# Mutating a nanobody against an Acidilobus DUF302 protein

Target, a DUF302 domain-containing protein from Acidilobus (possibly one domain of it): MKKIAAEAREVVKEIRDLGYRCSEPEDVGDCLESYVELDDNVVRLVFLQPRYTDLILVKLTDEVSGCEEAIYSPRGLYVLANNPREAADAIISKAKMLIAKPRSGPS

Starting nanobody (VHH), 117 residues: QVQLQESGGGLVQPGGSLRLSCAASGFTISGRFLRWYRQAPGEEREFVAFIAARTGTTNYADSVKGRFTISRDNGKNTLYLQMNSLKPEDTAVYFCVAEDPAGVRSWGQGTQVTVSS

Here is the predicted structure of the unmutated complex.
């Protein structure tokens, strides 16, 4: 868990460097989460520890739930990246896709 | 000087309601990420609710979803937590937290909520 927290902080730093407000990663029980603002929207980032790789794994969701429901919800998008800058770029790109489509209820 | 002051805690019967307030001074909440946390004796602090003050977007812990409502009034510089259908397991000290865009956090002193028959 130390590695995932350090990587999450670096990802958030890269997101901030790209010009977006992003909250500090928080251990909220069963997951590590952060929130990124895009204009009038907020997307939740759930940082996950992959079991068989050192890649950075992040679930993006607009679902307001606890860790378990957020992780298993069919809503949202995943980012798998080699480093924090790659993760931040993919997070912003996919966050824009998530808020642009009316797939999430109640939207 | 940056300060957060919680109020509204107290003793309530199961099934009852309380409304917590968190008054901010020395900064404006409108540009902050805001949260409520709680801590029961002998336990770690537990996330309760989140609100992005600028957009009004909220999130809740599973254990309180549907019962608690986080809100804010940017004009009064105050964060709220409406707690309904209270259970003995909600007994804790409740803290408000404000986080600036750089991730710097300010914590309140806490207010005690006790749910007992």
């Amino acid at each position: 868990m130390k590695k995932i927290a350090a990587e999450a902080r670096e990802v958030v730093k890269e997101i901030r460097d790209l010009g977006y407000r992003c909250s500090e990663p928080e251990d909220v029980g069963d997951c590590l989460e952060s929130y990124v603002e895009l204009d009038d929207n907020v997307v939740r980032l759930v940082f996950l520890q992959p079991r068989y790789t050192d890649l950075i794994l992040v679930k993006l969701t607009d679902e307001v739930s606890g860790c378990e429901e957020a992780i298993y919800s069919p809503r949202g998008l995943y980012v798998l990246a080699n480093n924090p800058r790659e993760a931040a770029d993919a997070i912003i790109s996919k966050a824009k896709m998530l808020i642009a489509k009316p797939r999430s209820g109640p939207s | 000087q940056v300060q957060l002051q919680e109020s509204g805690g107290g003793l309530v019967q199961p099934g009852g309601s309380l409304r917590l307030s968190c008054a901010a001074s020395g900064f404006t909440i409108s540009g902050r990420f805001l949260r409520w946390y709680r801590q029961a004796p002998g336990e770690e602090r537990e996330f309760v609710a989140f609100i992005a003050a600028r957009t009004g977007t909220t999130n809740y812990a599973d254990s309180v979803k549907g019962r608690f409502t986080i809100s804010r009034d940017n004009g009064k510089n105050t964060l709220y937590l409406q707690m309904n259908s209270l259970k003995p397991e909600d007994t804790a000290v409740y803290f408000c937290v404000a986080e600036d865009p750089a991730g710097v956090r300010s914590w309140g002193q806490g207010t005690q909520v006790t749910v007992s028959s």

The site centers on a largely acidic loop of the target, R21 to D30, and the strand residues E33, Y35, E37 and V42, with helical R16 and loop residue V64 nearby. Numbering is sequential along each chain, with no antibody scheme applied.

All complexes here are computer models, and every binding outcome is a prediction drawn from them. Each design is built on and compared with the template, the best design so far. Mutations are always in the binder.

## 1. E99H/P101Q

E99H/P101Q is strongly disfavored by the calculation. In the template's CDR3, E99 lies against target S23 and E24 and hydrogen-bonds to the E24 backbone, while the P101 backbone bonds to target R16. The mutant cannot be placed reliably. Losing either the carboxylate or proline's rigidity could be responsible.

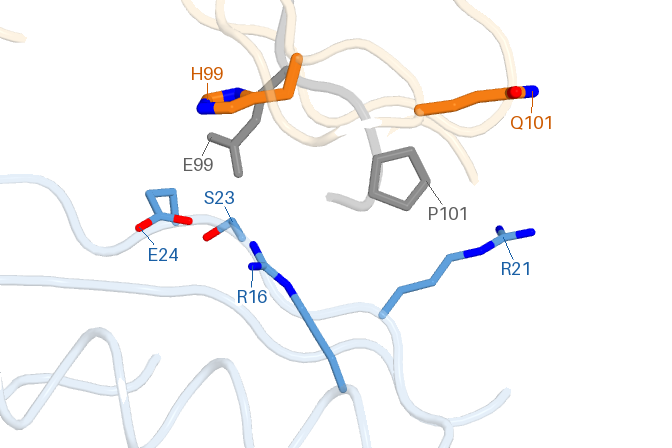
E99H/P101Q laid onto the template's pose near target R16, R21, S23 and E24, with old side chains gray, new ones orange and target residues blue. Each close-up shows one of several predicted models, with close polar atoms joined by dashes; the discussion ignores those that don't recur across predictions.

## 2. A52G/R105K

The calculation is indifferent to A52G/R105K. Glycine, like alanine, only grazes target E37, and lysine keeps arginine's salt bridge to target E26. The backbones of binder A53 and R54 gain hydrogen bonds to target E37, while P101 loses its bond to target R16. The template stays.

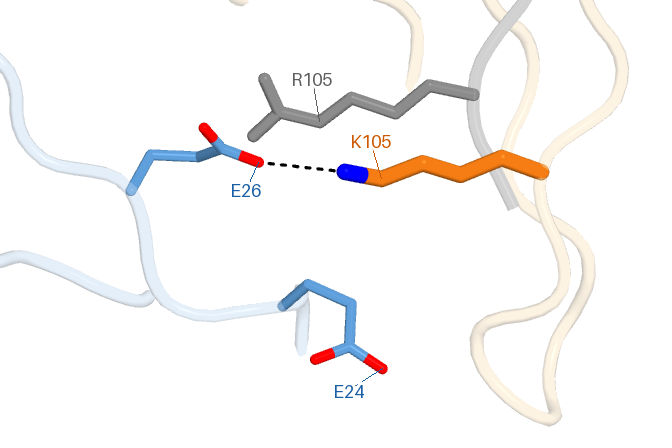
R105K beside target E24 and E26.

## 3. F33V/A102V

F33V/A102V is heavily disfavored. The F33 ring in CDR1 covers target R21, C22, S23 and E37, and the A102 backbone in CDR3 bonds to target R16. No dependable complex emerges. Valine may be too short to replace the ring, or its branching may disturb CDR3.

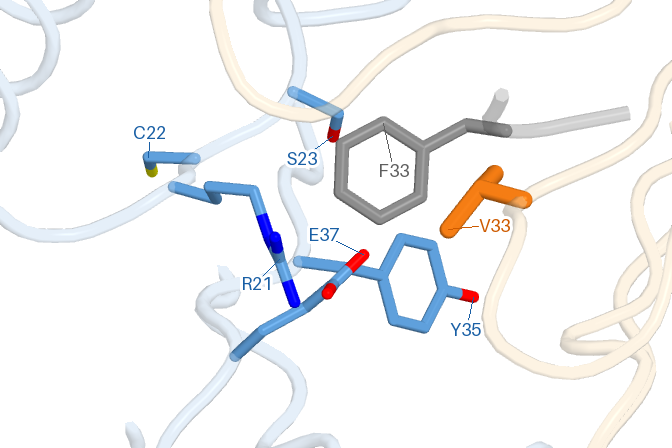
F33V with target R21, C22, S23, Y35 and E37.

## 4. F50M/G103H

The calculation disfavors F50M/G103H. F50 in CDR2 rests on target Y35, and G103 in CDR3 skims target R16 and E24. The mutant's placement is uncertain. It gives up an aromatic pairing and adds bulk where there was no side chain, and either could matter.

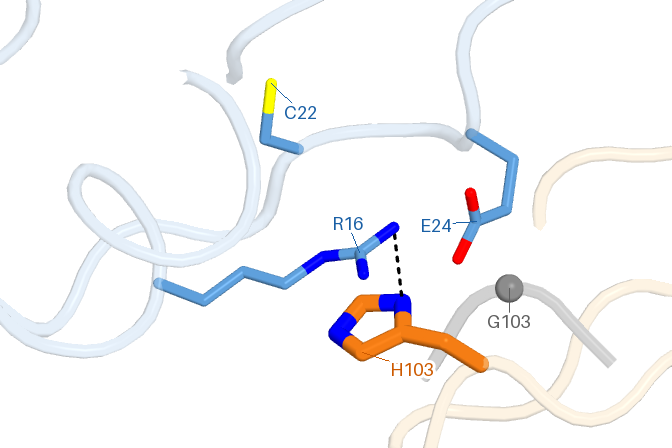
G103H near target R16, C22 and E24.

## 5. A52M/R54A

A52M/R54A is disfavored by a wide margin. In CDR2, A52 hardly reaches target E37, whereas R54 forms a salt bridge with it and bonds to the target D39 backbone, despite the like charge of target R21 nearby. The mutant has no trustworthy pose. Alanine cannot pair with an acid, but a poorly fitting methionine is also possible.

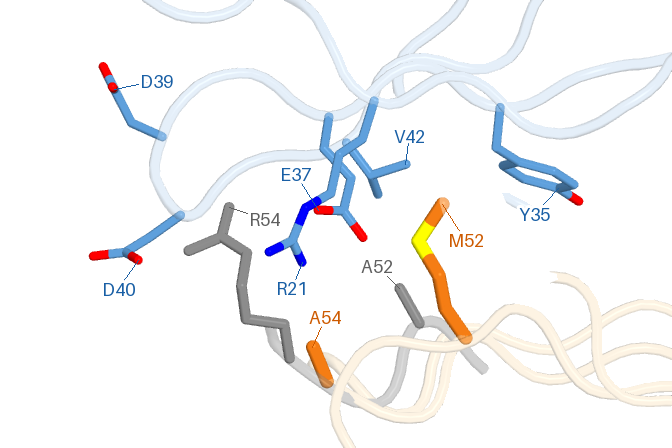
A52M/R54A among target R21, Y35, E37, D39, D40 and V42.

## 6. T55S/R105F

T55S/R105F is favored by the calculation and becomes the template. S55 in CDR2 keeps threonine's contact with target V42, adds target N41 and bonds through its backbone to target E37. F105 in CDR3 trades the salt bridge with target E26 for packing against target E24.

The backbones of binder A53 and R54 also bond to target E37, with R54 now resting against that acid instead of forming a salt bridge. P101 loses its bond to target R16. Similar backbone changes brought no gain in design 2, so the new packing may matter more, though neither mutation can be credited alone.

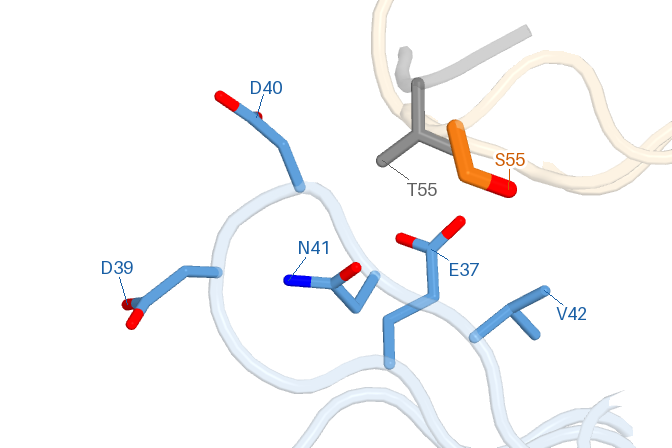
T55S beside target E37, D39, D40, N41 and V42.

## 7. F50Y/A102I

The calculation strongly disfavors F50Y/A102I. The mutations fall on the ring that meets target Y35 and the alanine that bonds to target R16, and no reliable pose results. Tyrosine's hydroxyl might lack room, or another branched residue at 102 might strain CDR3.

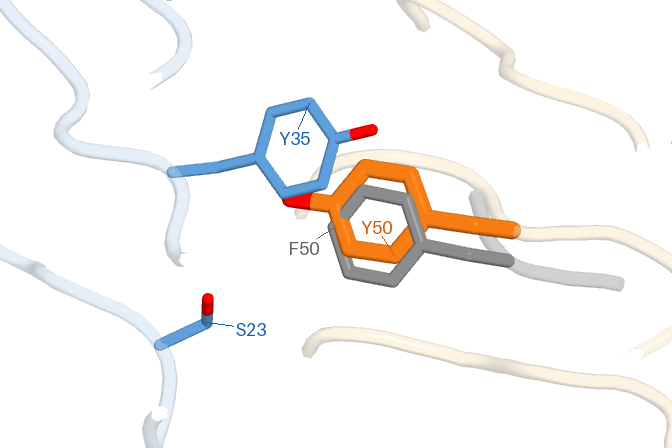
F50Y with target S23 and Y35.

## 8. G103W

G103W is sharply disfavored. Glycine makes only glancing contact with target R16 and E24, yet tryptophan leaves the complex poorly defined. Together with the histidine of design 4, this suggests that the position has little room or needs glycine's backbone freedom.

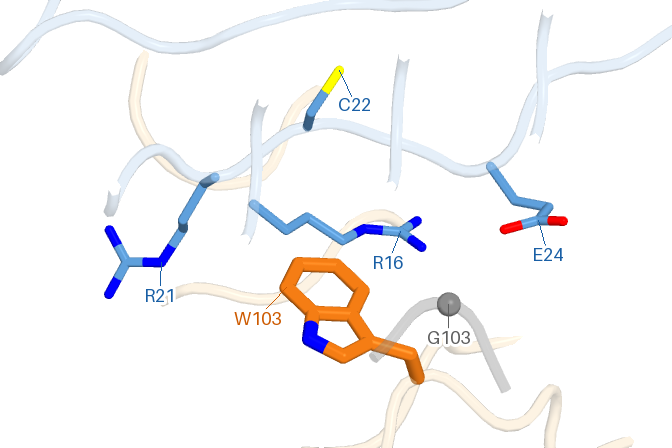
G103W laid onto the template's pose near target R16, R21, C22 and E24.

## 9. F50V/N59I

F50V/N59I is strongly disfavored by the calculation. In the template's CDR2, F50 contacts target Y35, while N59 hydrogen-bonds to target E33 and Y35 and touches target V64. The mutant cannot be positioned with confidence. Valine lacks the ring and isoleucine lacks the polar group, so both supports around target Y35 plausibly suffer.

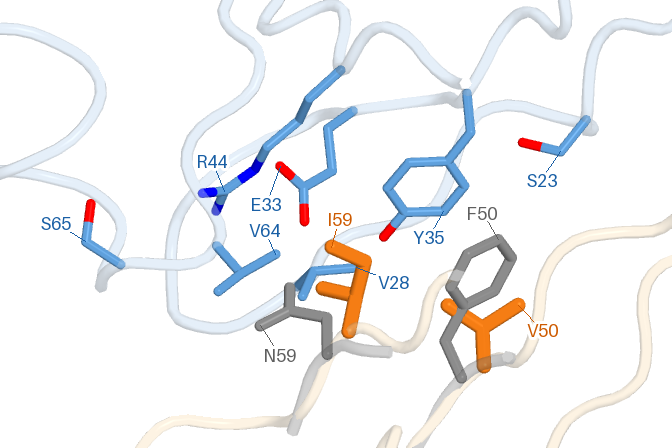
F50V/N59I among target S23, V28, E33, Y35, R44 and V64.

## 10. R32Y/A52I

The calculation strongly favors R32Y/A52I, which becomes the template. In CDR1, R32 has no persistent target contact, and Y32 only brushes target R21. I52 exchanges alanine's faint contact with target E37 for packing against target Y35 and V42.

Binder F47 gains contact with target E26, T57 with target Y35, and P101 with target R21. Binder A53 and R54 lose their backbone bonds to target E37, and R54 no longer rests on it. Filling the hydrophobic patch at target Y35 and V42 is a plausible explanation, but neither mutation is isolated. Methionine at 52 accompanied a loss in design 5, so shape or the partner mutation may be decisive.

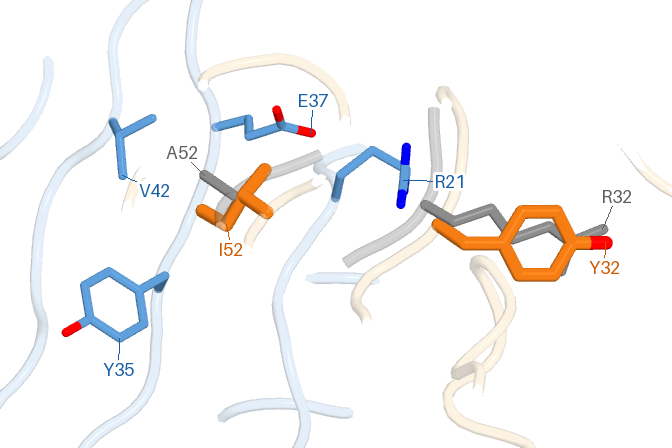
R32Y/A52I with target R21, Y35, E37 and V42.

## 11. R54W/F105L

R54W/F105L is heavily disfavored. In this template R54 forms salt bridges with target E37 and D40. Tryptophan lies against target R21 and E37 and hydrogen-bonds to the latter, but supplies no charge. L105 loses phenylalanine's hold on target E24, and binder F33 slips off target R21. The new tryptophan contacts apparently cannot offset these losses.

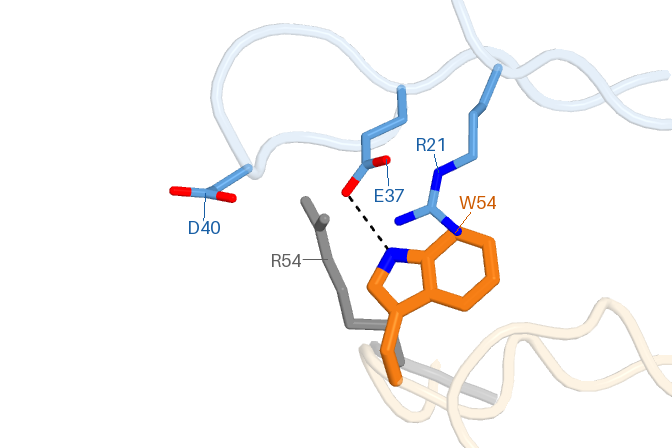
R54W near target R21, E37 and D40.

## 12. F50L/N59Y

The calculation disfavors F50L/N59Y by a large margin. L50 keeps contact with target Y35 but loses target S23. Y59 leans on target Y35, V42 and R44, giving up asparagine's hydrogen bonds to target E33 and Y35. Binder I52 and T57 both lose target Y35, which suggests that the pair disrupts the cluster around that ring.

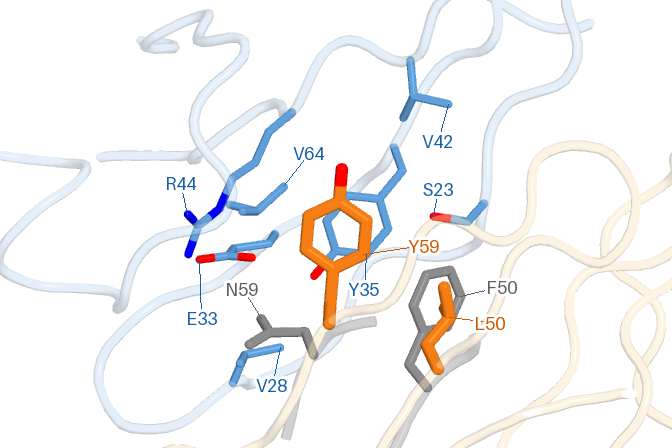
F50L/N59Y among target S23, V28, E33, Y35, V42, R44 and V64.

## 13. F33V

F33V alone is strongly disfavored. Phenylalanine spans target R21, C22 and S23, and with valine no convincing pose is found. A broad, flat side chain seems necessary over this stretch of loop. This mutation could by itself account for design 3, although the template has since changed.

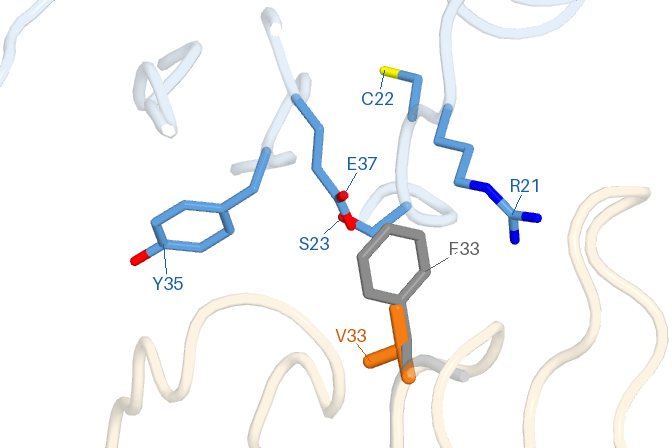
F33V facing target R21, C22, S23, Y35 and E37.

## 14. E99V

E99V is sharply disfavored by the calculation. Here E99 forms a salt bridge with target R16, contacts target S23 and E24, and bonds to the E24 backbone, despite sharing that residue's charge. Valine removes the charge clash but yields no dependable complex. Glutamate's reach and polar bonds probably outweigh the repulsion, which also fits the histidine of design 1.

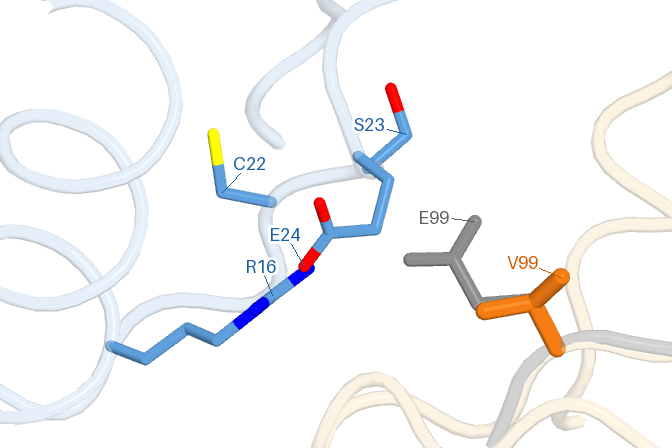
E99V laid onto the template's pose near target R16, C22, S23 and E24.

## 15. N59S

The calculation favors N59S, and it becomes the template. Serine keeps asparagine's hydrogen bond to target E33 and replaces the bond to target Y35 with packing. A smaller polar residue may sit more comfortably beside that ring while still satisfying the acid, a bond that isoleucine cannot make and tyrosine does not.

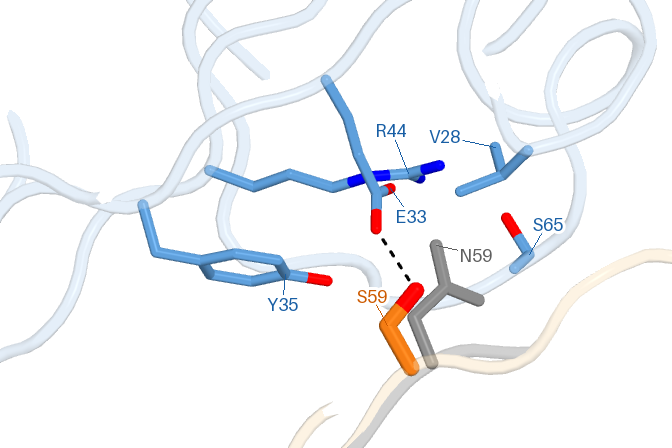
N59S beside target V28, E33, Y35, R44 and S65.

## 16. G31D/P101D

G31D/P101D is neither favored nor disfavored. D31 in CDR1 keeps glycine's backbone bond to target R21. D101 gives up proline's packing against that arginine and only skims target R16 and R21. Neither new acid forms a salt bridge, and the template stays.

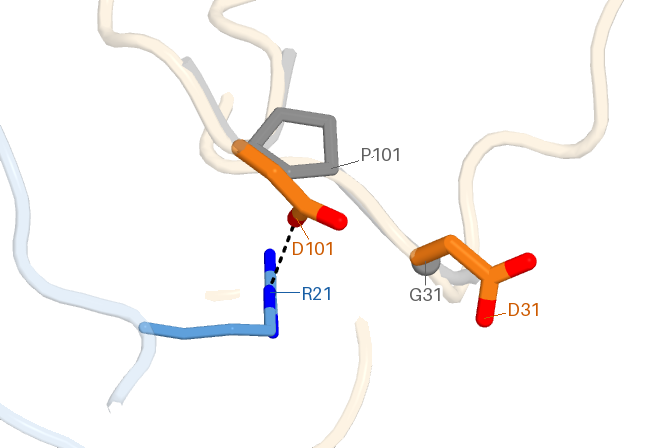
G31D/P101D with target R21.

## 17. G31D

G31D alone leaves the calculation essentially unchanged, so the template is kept. The bond to target R21 comes from the backbone, which aspartate provides as well as glycine does. By comparison with design 16, P101D also appears roughly neutral.

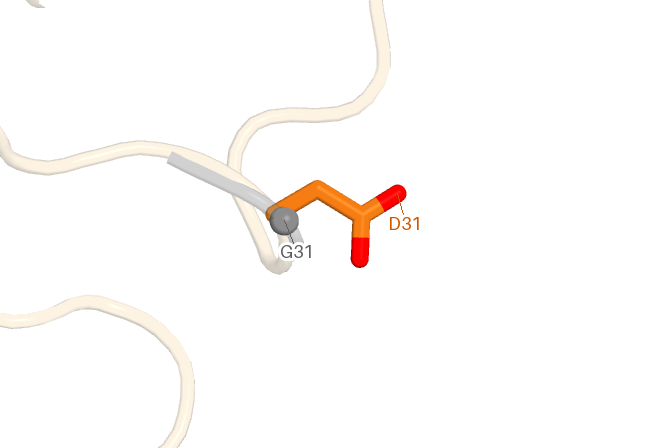
G31D, with no target residue close enough to be drawn.

## 18. S59Y/P101L

S59Y/P101L is strongly disfavored by the calculation. L101 preserves proline's contact with target R21. Y59 lies against target Y35 and R44 but loses serine's bond to target E33. Binder T57 comes off target Y35, and framework D62 loses its backbone pairing with target V28. The resemblance to design 12 points toward tyrosine's bulk, though leucine is not cleared.

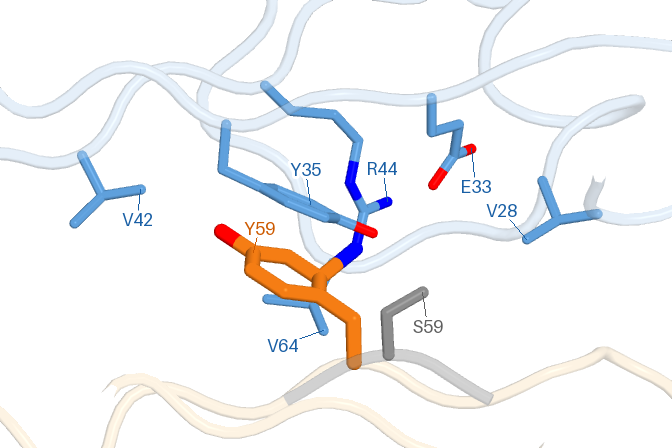
S59Y among target V28, E33, Y35, V42, R44 and V64.

## The final design

Design 15 is the best overall, carrying R32Y/A52I/T55S/N59S/R105F. The calculation strongly favors it over the start and models its interface with confidence.

Final sequence: QVQLQESGGGLVQPGGSLRLSCAASGFTISGYFLRWYRQAPGEEREFVAFIIARSGTTSYADSVKGRFTISRDNGKNTLYLQMNSLKPEDTAVYFCVAEDPAGVFSWGQGTQVTVSS

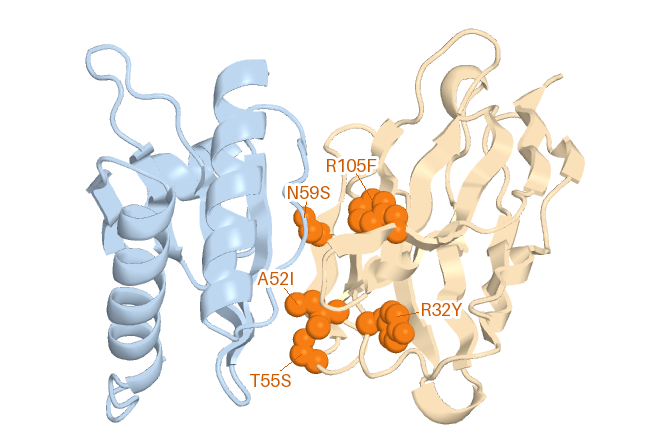
The final complex, with the target pale blue, the binder pale orange and side chains that differ from the start as orange spheres.

## What this target wants

The predictions favor a broad aromatic at binder 33 over target R21 to S23, and glutamate at 99 reaching target R16 and the E24 backbone. At 59 they favor a small polar residue that bonds to target E33. These preferences rest on single mutations.

Paired mutations support, less directly, a hydrophobic cluster of binder F50 and I52 around target Y35, arginine at 54 for target E37, and phenylalanine at 105 against target E24. Binder Y32 and S55 also come from favored pairs. Unmutated contacts complete the modeled interface: binder R35 and Y37 bond to target E26, F47 covers target E26 and V28, T57 meets target Y35, and D62 pairs with the target V28 backbone.

Binder positions 31 and 101 tolerate aspartate without predicted gain. The predictions argue against valine at 33 or 99 and bulk at 103. More tentatively, they argue against replacing F50 or R54, placing branched residues at 102, or putting a large or nonpolar side chain at 59.